Nanobody design against a Phenylobacterium DUF7662 protein

The target was a DUF7662 domain-containing protein from Phenylobacterium sp., and the sequence used may represent one domain of it.

Target sequence: MGKYDPLRAYLRRKRGEPVELSFDDLERILHALLPKGAQHHDWWSNDVADDAKTVQHHAWLDAGYEATLLPGERVSFRRRSPPA

Starting nanobody (VHH, 125 residues): QVQLVESGGGSVQAGGSLRLSCVASGDISRIVRVGWFRQAPGKEREGVAALEISDGATYYADSVKGRFTVSLDNAKNTVYLQMNSLKPEDTALYYCAAKVRDPGSGSVLNTYRYWGQGTQVTVSA

Modelled complex:
Amino acid sequence: MGKYDPLRAYLRRKRGEPVELSFDDLERILHALLPKGAQHHDWWSNDVADDAKTVQHHAWLDAGYEATLLPGERVSFRRRSPPA
Amino acid sequence: QVQLVESGGGSVQAGGSLRLSCVASGDISRIVRVGWFRQAPGKEREGVAALEISDGATYYADSVKGRFTVSLDNAKNTVYLQMNSLKPEDTALYYCAAKVRDPGSGSVLNTYRYWGQGTQVTVSA
Repeated sequence: MGKYDPLRAYLRRKRGEPVELSFDDLERILHALLPKGAQHHDWWSNDVADDAKTVQHHAWLDAGYEATLLPGERVSFRRRSPPA
Repeated sequence: QVQLVESGGGSVQAGGSLRLSCVASGDISRIVRVGWFRQAPGKEREGVAALEISDGATYYADSVKGRFTVSLDNAKNTVYLQMNSLKPEDTALYYCAAKVRDPGSGSVLNTYRYWGQGTQVTVSA
């Protein structure tokens, strides 16, 4: 089981609704602490090639979301917009 | 304001155990979460364990799962970190920290606002 699979499942249940979660909320969903890399915007990047995706990128991208790290240890998840 | 004081650090051989204590004082009713962090020389500070005050839920970094246990003694306002099966890579300065409820403005306060001074843990091979 992937460490971030619970986040993917959570986001799939939200069915595209916007979601904002604190790091505490995320850690509750994951049943584990986020790694120190999660403090950095790059860890939450949405612009990754399929063959370069890490395990955390799959959690929100495969659920149809993009992540944005916000100030104060919060993350915004919004439905990926298709190209015009 | 909240004060946090760590104790219980020391030197131990690999495979040994230590128990750290974090005693909270001051406006402790505002505390919603206590975390343990560590920092080795030349490295970024990292989260080790955390305890949610409201429901007692606990969370761990992957590197310490199954070896470390965080617990709370409400009567003593003390959070413990039991560290078993210690490894040389656990050597670090260990801090406890608290997240608090924002009392008024509607602002979301999601960071650890209060930190202890740290207690050194040294694990020799």

The site comprised the target's helical residues D24, E27, R28 and K36 and its loop residues K3, H31, A32, L33, G72 and E73. Numbering is sequential along each chain and follows no antibody scheme. All structures and binding effects described here were computed rather than measured. Each mutant was made from the parent, the best design up to that point, and compared with it.

1. E52W with T58S lowered predicted affinity. In the binder's CDR2, E52 had sat near the like charge of target D24, while T58 had no consistent contact. Removing that acid looked chemically reasonable, but the mutant could not be placed reliably on the target, so contacts did not explain the loss. The starting design remained the parent.

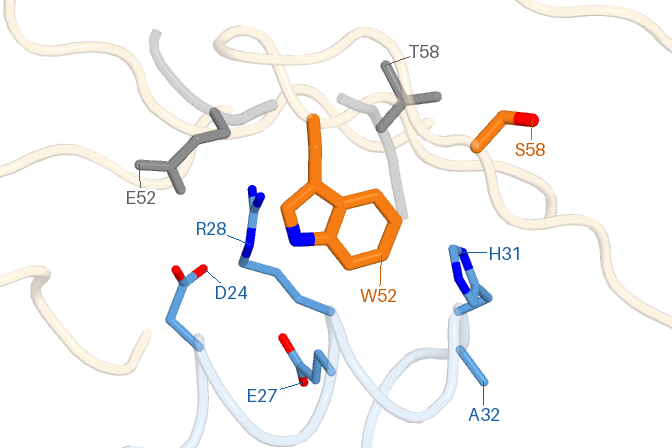
E52W and T58S near target D24, E27, R28 and H31, with old side chains in gray, new ones in orange and target residues in blue. Dashes in these pictures mark polar contacts in a single prediction; only those that persist from model to model count as bonds in the text.

2. R33S, A57T and V108G together brought a large fall in predicted affinity. Binder R33, in CDR1, had formed salt bridges with target D24 and E27, whereas A57 (CDR2) and V108 (CDR3) had no lasting contacts. The mutant had no dependable pose. Losing the positive charge was the likeliest cause, though it was not tested alone.

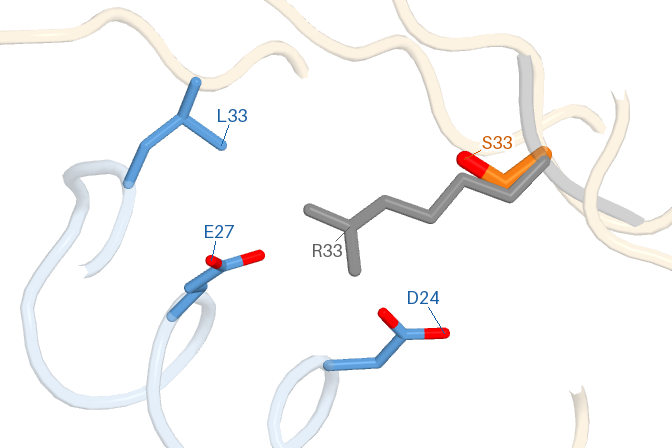
R33S overlaid on the parent's pose, with target D24, E27 and L33.

3. With S54D, T58S and Y59S, all in CDR2, predicted affinity fell sharply and the pose became uncertain. Of the three original residues, only Y59 had consistently engaged the target, lying against E27, R28, H31 and L33. Serine removed that ring, while D54 added an acid beside the binder's E52 and D55. This mutant alone could not separate those effects.

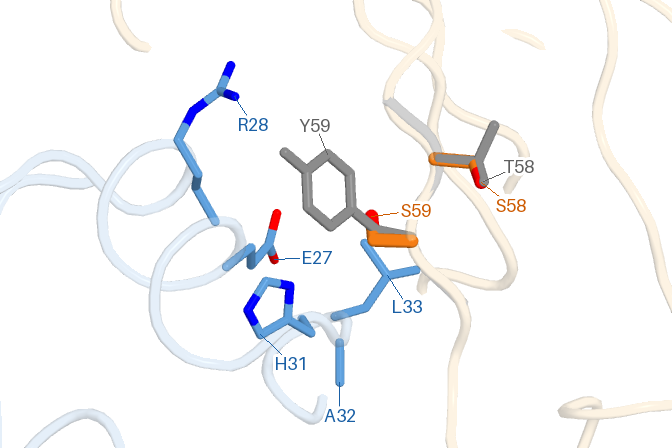
Y59S and T58S overlaid on the parent's pose, with target E27, R28, H31, A32 and L33.

4. Y59N by itself caused a steep drop in predicted affinity. No reliable pose emerged, so the parent stayed. Asparagine apparently could neither cover the target surface that tyrosine had covered nor compensate with hydrogen bonds.

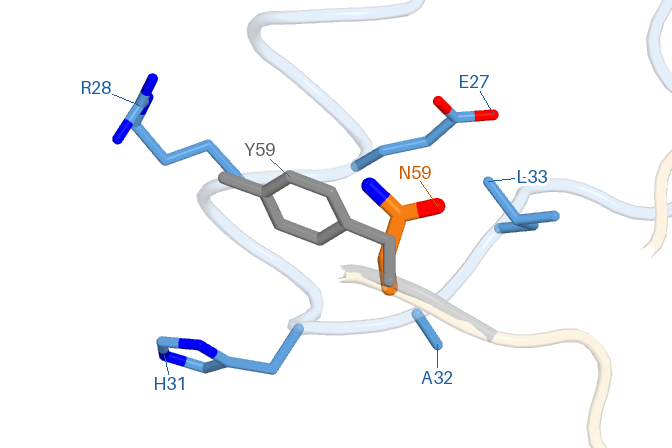
Y59N overlaid on the parent's pose, with target E27, R28, H31, A32 and L33.

5. A50I, E52W and Y59P sent predicted affinity far down and left the binding mode unresolved. Binder A50 had only grazed target L33, and isoleucine may have been too large there. Proline removed the ring at 59 and may also have distorted the CDR2 backbone.

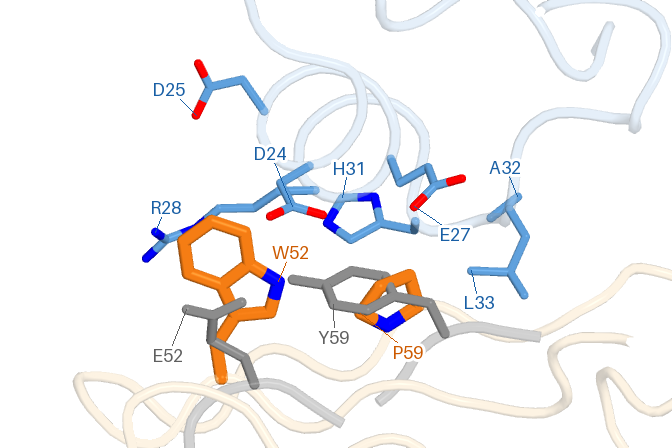
Y59P and E52W, with target D24, E27, R28, H31 and L33.

6. T58S with Y59S raised predicted affinity, and this mutant became the parent. Binder S59 hydrogen-bonded to the backbone of target E27 and rested against E27, H31 and A32, while the S58 backbone bonded to target H31. Binder E52 and A57 now met target R28, and framework E44 traded a hydrogen bond to target H40 for a salt bridge with K36. Binder E46 and N110 lost contact with target K36 and R74, respectively. The smaller side chains may have let CDR2 settle closer. Mutant 3 had differed only by S54D, so that aspartate was unfavorable in this background.

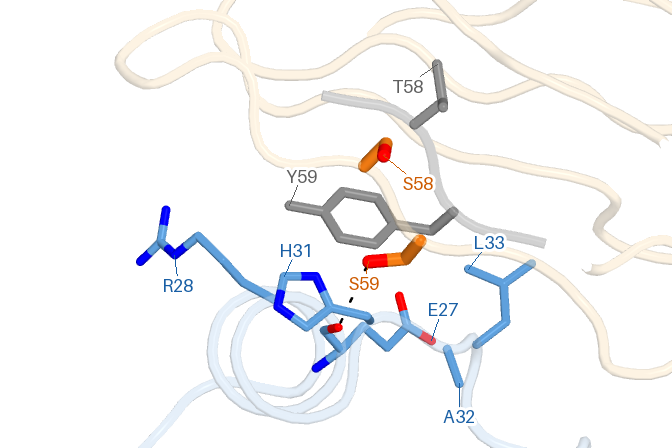
Y59S and T58S, with target E27, R28, H31, A32 and L33.

7. After E52W, S54D and A57Q, predicted affinity rose, and all three were carried forward. Binder E52 had formed a salt bridge with target R28 but remained near D24. W52 instead hydrogen-bonded to D24 and lay across D24, E27 and R28, while binder D54 supplied a salt bridge to R28. Q57 only brushed target R28 and H31. Binder S59 gained a bond to the target A32 backbone, and S58 lost its bond to H31.

Both E52W and S54D had appeared in weaker mutants. Plausibly, W52 needed the room left by Y59S, and D54 was tolerated once the neighboring acid at 52 had gone.

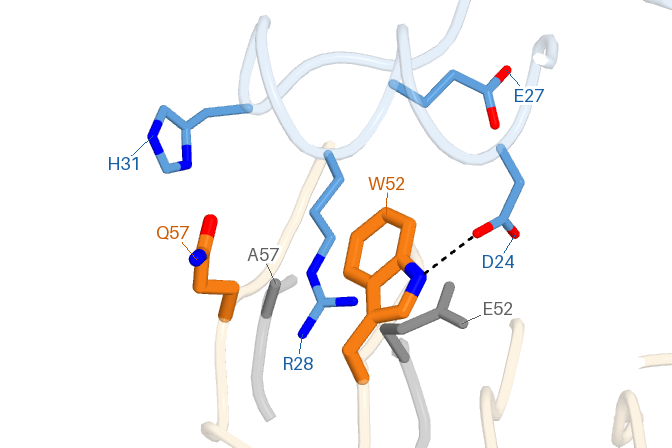
E52W and A57Q, with target D24, E27, R28 and H31.

8. Combining D55Q, K99T and N110W cut predicted affinity heavily, with no trustworthy pose. Binder D55 had paired with target R28. In CDR3, K99 had paired with target D24, and N110 had hydrogen-bonded to the target G72 backbone. Neutralizing two salt bridges at once probably mattered, although the bulky tryptophan could have contributed.

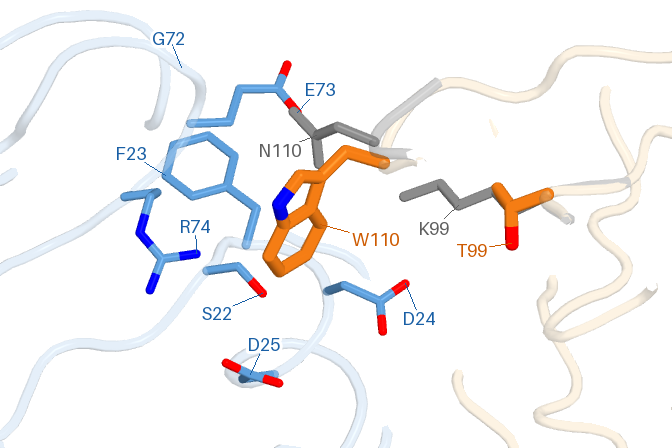
N110W and K99T overlaid on the parent's pose, with target D24, G72, E73 and R74.

9. R33S, W52Y and S59Y produced a large decline in predicted affinity and an uncertain placement. The binder gave up its R33 salt bridges to target D24 and E27, and carried a different ring at 52. Tyrosine also returned to 59, where serine had bonded to the target backbone and the larger residue may no longer have fitted.

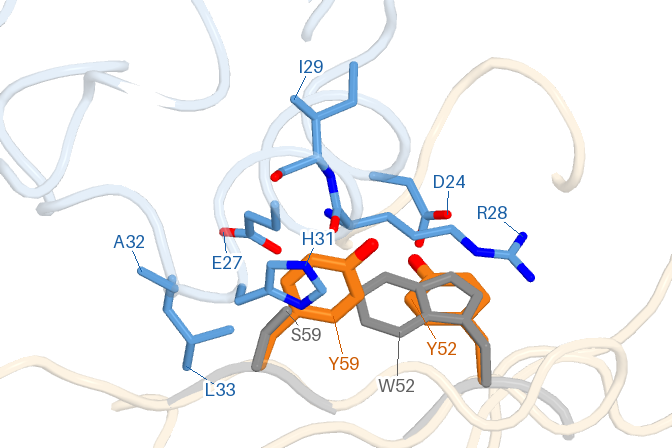
S59Y and W52Y overlaid on the parent's pose, with target D24, E27, R28, H31 and A32.

10. W52Y alone made predicted affinity rise, giving a new parent. Tyrosine stayed against target D24 and R28, gave up the contact with E27, and hydrogen-bonded to the backbone at D24 and R28. Binder K99 regained close contact with target D24, while S59 lost its bond to A32. A hydroxyl can both donate and accept hydrogen bonds, which probably suited this spot better than tryptophan's donor-only ring. The result pointed to R33S, S59Y or both as the trouble in mutant 9.

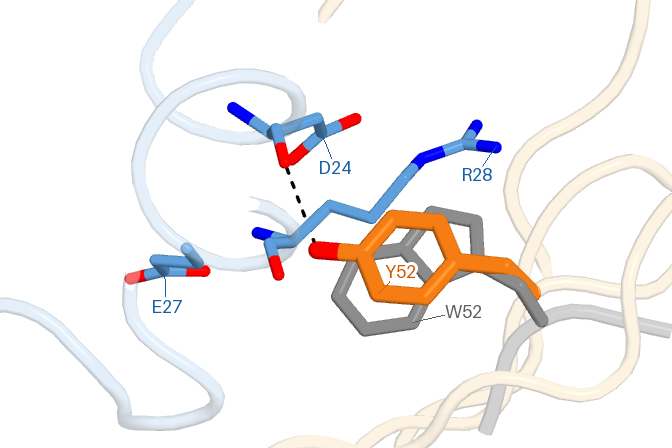
W52Y, with target D24, E27 and R28.

11. For Y52D, S59D and N110Y, predicted affinity fell a long way. No pose was well supported, but the parent's geometry suggested repulsion, since the binder's new acids at 52 and 59 would lie near target D24 and E27. The Y52 ring and the asparagine that bonded to target G72 were also gone.

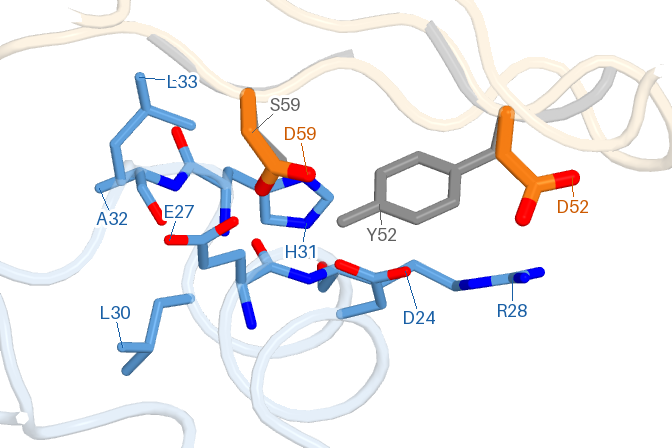
S59D and Y52D overlaid on the parent's pose, with target D24, E27, R28 and H31.

12. A50V with Y52G greatly reduced predicted affinity, and the binder could not be positioned with confidence. Glycine removed the side chain that had covered target D24 and R28, and may have loosened CDR2. Valine added bulk near target L33, with an effect that could not be separated.

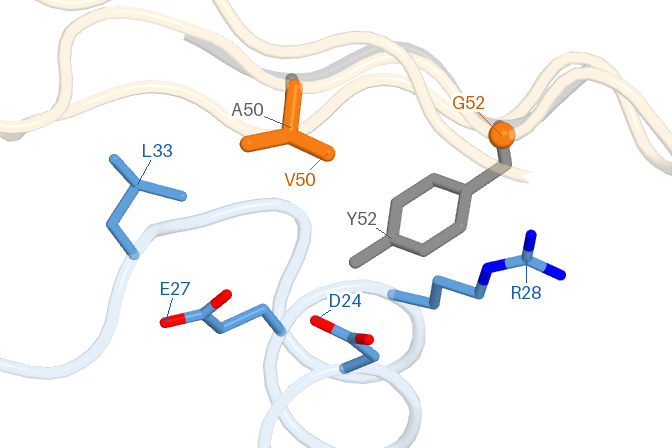
Y52G and A50V, with target D24, E27, R28 and L33.

13. D55V, S59R and N110L led to a severe fall in predicted affinity, without a reliable pose. Valine and leucine could not reproduce the polar side-chain links to target R28 and G72. Arginine at 59 might have paired with target E27, but was probably too long for the space serine had occupied beside target H31 and A32.

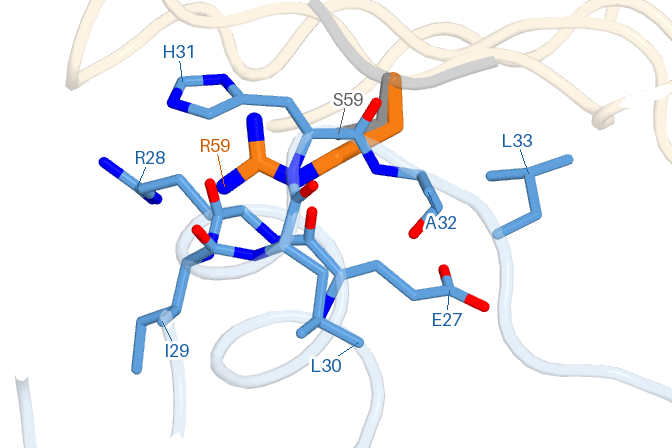
S59R overlaid on the parent's pose, with target E27, R28, H31 and A32.

14. Under D54R, D55T and N110R, predicted affinity dropped far below the parent's. Binder positions 54 and 55 both lost their salt bridges to target R28 and made no consistent replacement contact. R110 leaned against target G72 without the former hydrogen bond. Exchanging two acids for a base and a neutral residue likely left CDR2 poorly matched to the target's arginine.

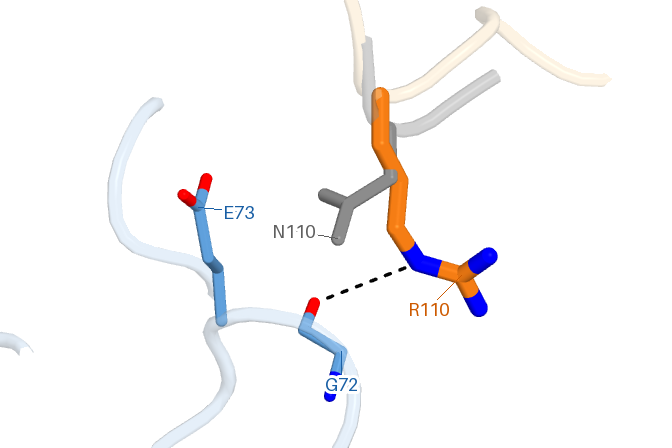
N110R, with target G72 and E73.

15. D55T on its own lowered predicted affinity, and the parent was kept. Threonine made only glancing contact with target R28, where aspartate had formed a salt bridge. The charge at 55 therefore seemed useful even with D54 present. The larger fall in mutant 14 implied a further cost from D54R, N110R or both.

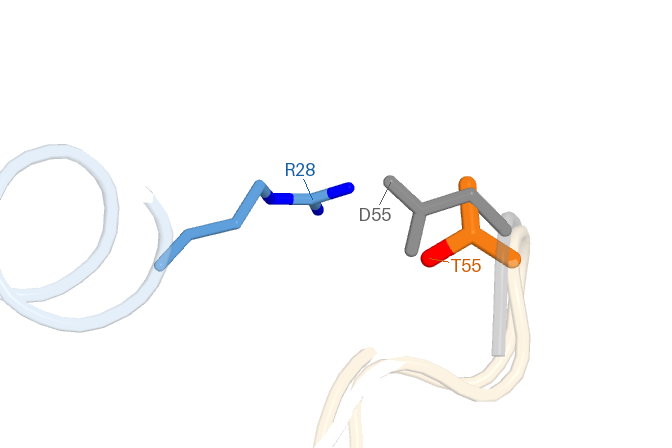
D55T, with target R28.

16. A50G, Y52L and S59R pulled predicted affinity down steeply and left the pose in doubt. Leucine kept some bulk at 52 but had no hydroxyl to offer the target backbone. Arginine again replaced the compact S59, and glycine may have made CDR2 more flexible. Any of these could have contributed.

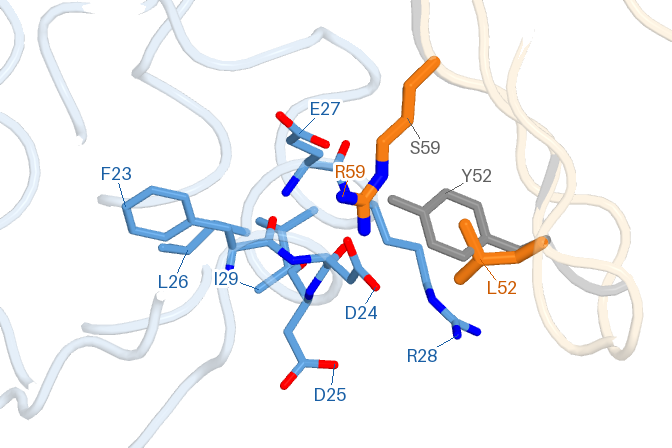
S59R and Y52L overlaid on the parent's pose, with target D24, E27 and R28.

17. With R33N, D55E and Q57L, the fall in predicted affinity was large, and no dependable binding mode was found. Asparagine lacked the charge and reach that had linked the binder to target D24 and E27. Leucine could not keep the hydrogen bond that Q57 made to target H31 in this parent. E55 retained its charge, but the effect of its extra length was unresolved.

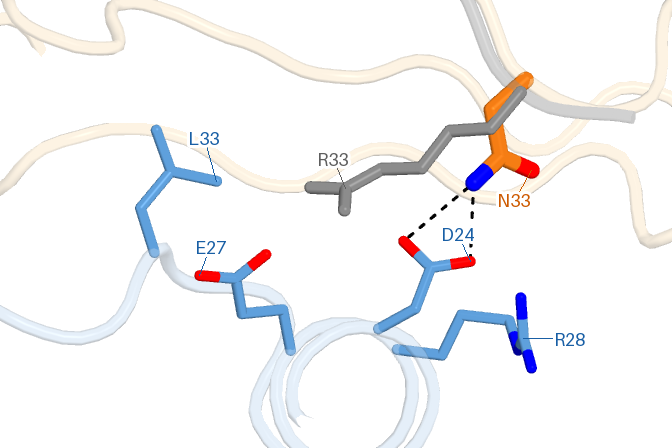
R33N overlaid on the parent's pose, with target D24, E27, R28 and L33.

18. Q57K, S58V and S59K drove predicted affinity sharply lower, with an uncertain pose. Binder Q57 had rested on target R28, so lysine there may have been repelled. K59 put a long chain in the snug serine position, while V58 replaced a residue that only skimmed target H31.

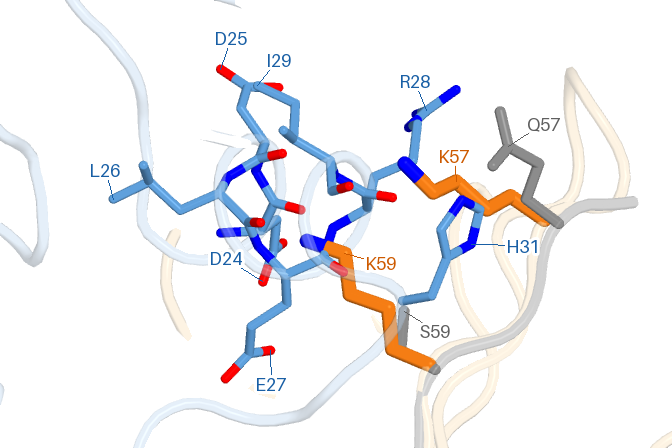
S59K and Q57K overlaid on the parent's pose, with target D24, E27, R28 and H31.

Mutant 10 was the best design overall, with a confidently modelled interface and predicted affinity far above the start. Its net mutations, all in CDR2, were E52Y, S54D, A57Q, T58S and Y59S.

Final sequence: QVQLVESGGGSVQAGGSLRLSCVASGDISRIVRVGWFRQAPGKEREGVAALYIDDGQSSYADSVKGRFTVSLDNAKNTVYLQMNSLKPEDTALYYCAAKVRDPGSGSVLNTYRYWGQGTQVTVSA

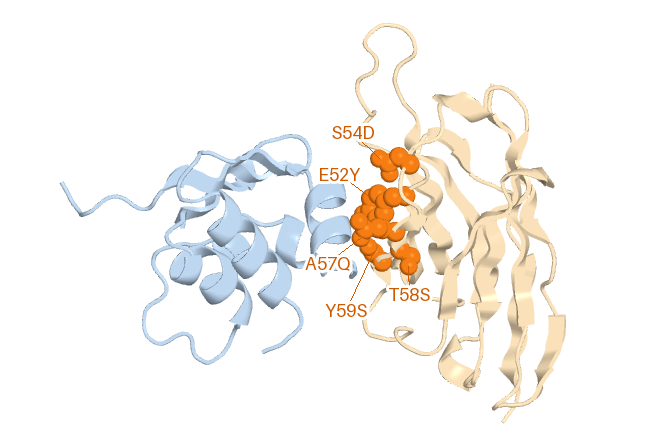
The final complex, with the target in pale blue, the binder in pale orange and the side chains that differ from the start as orange spheres.

The predictions favored a binder that met each charge on the target's D24–R28 stretch with its opposite. Binder R33 paired with target D24 and E27, K99 with D24, and D54 and D55 with R28. Of these, only the loss of the D55 bridge was tested alone. Tyrosine was preferred to tryptophan at binder position 52, and a small serine suited 59 when accompanied by S58. Binder Q57 and N110 offered neutral hydrogen-bonding groups to target H31 and G72. In the framework, the Y60 backbone bonded to target H31 and L33, while E44 and D62 paired with target K36 and K3.

The predictions disfavored asparagine at 59 in the starting design and threonine at 55 in the final one. Evidence from combined mutations also argued against removing R33 or K99, placing long or charged residues at 59, putting bases near target R28, and keeping an acid at 52 alongside D54 and D55.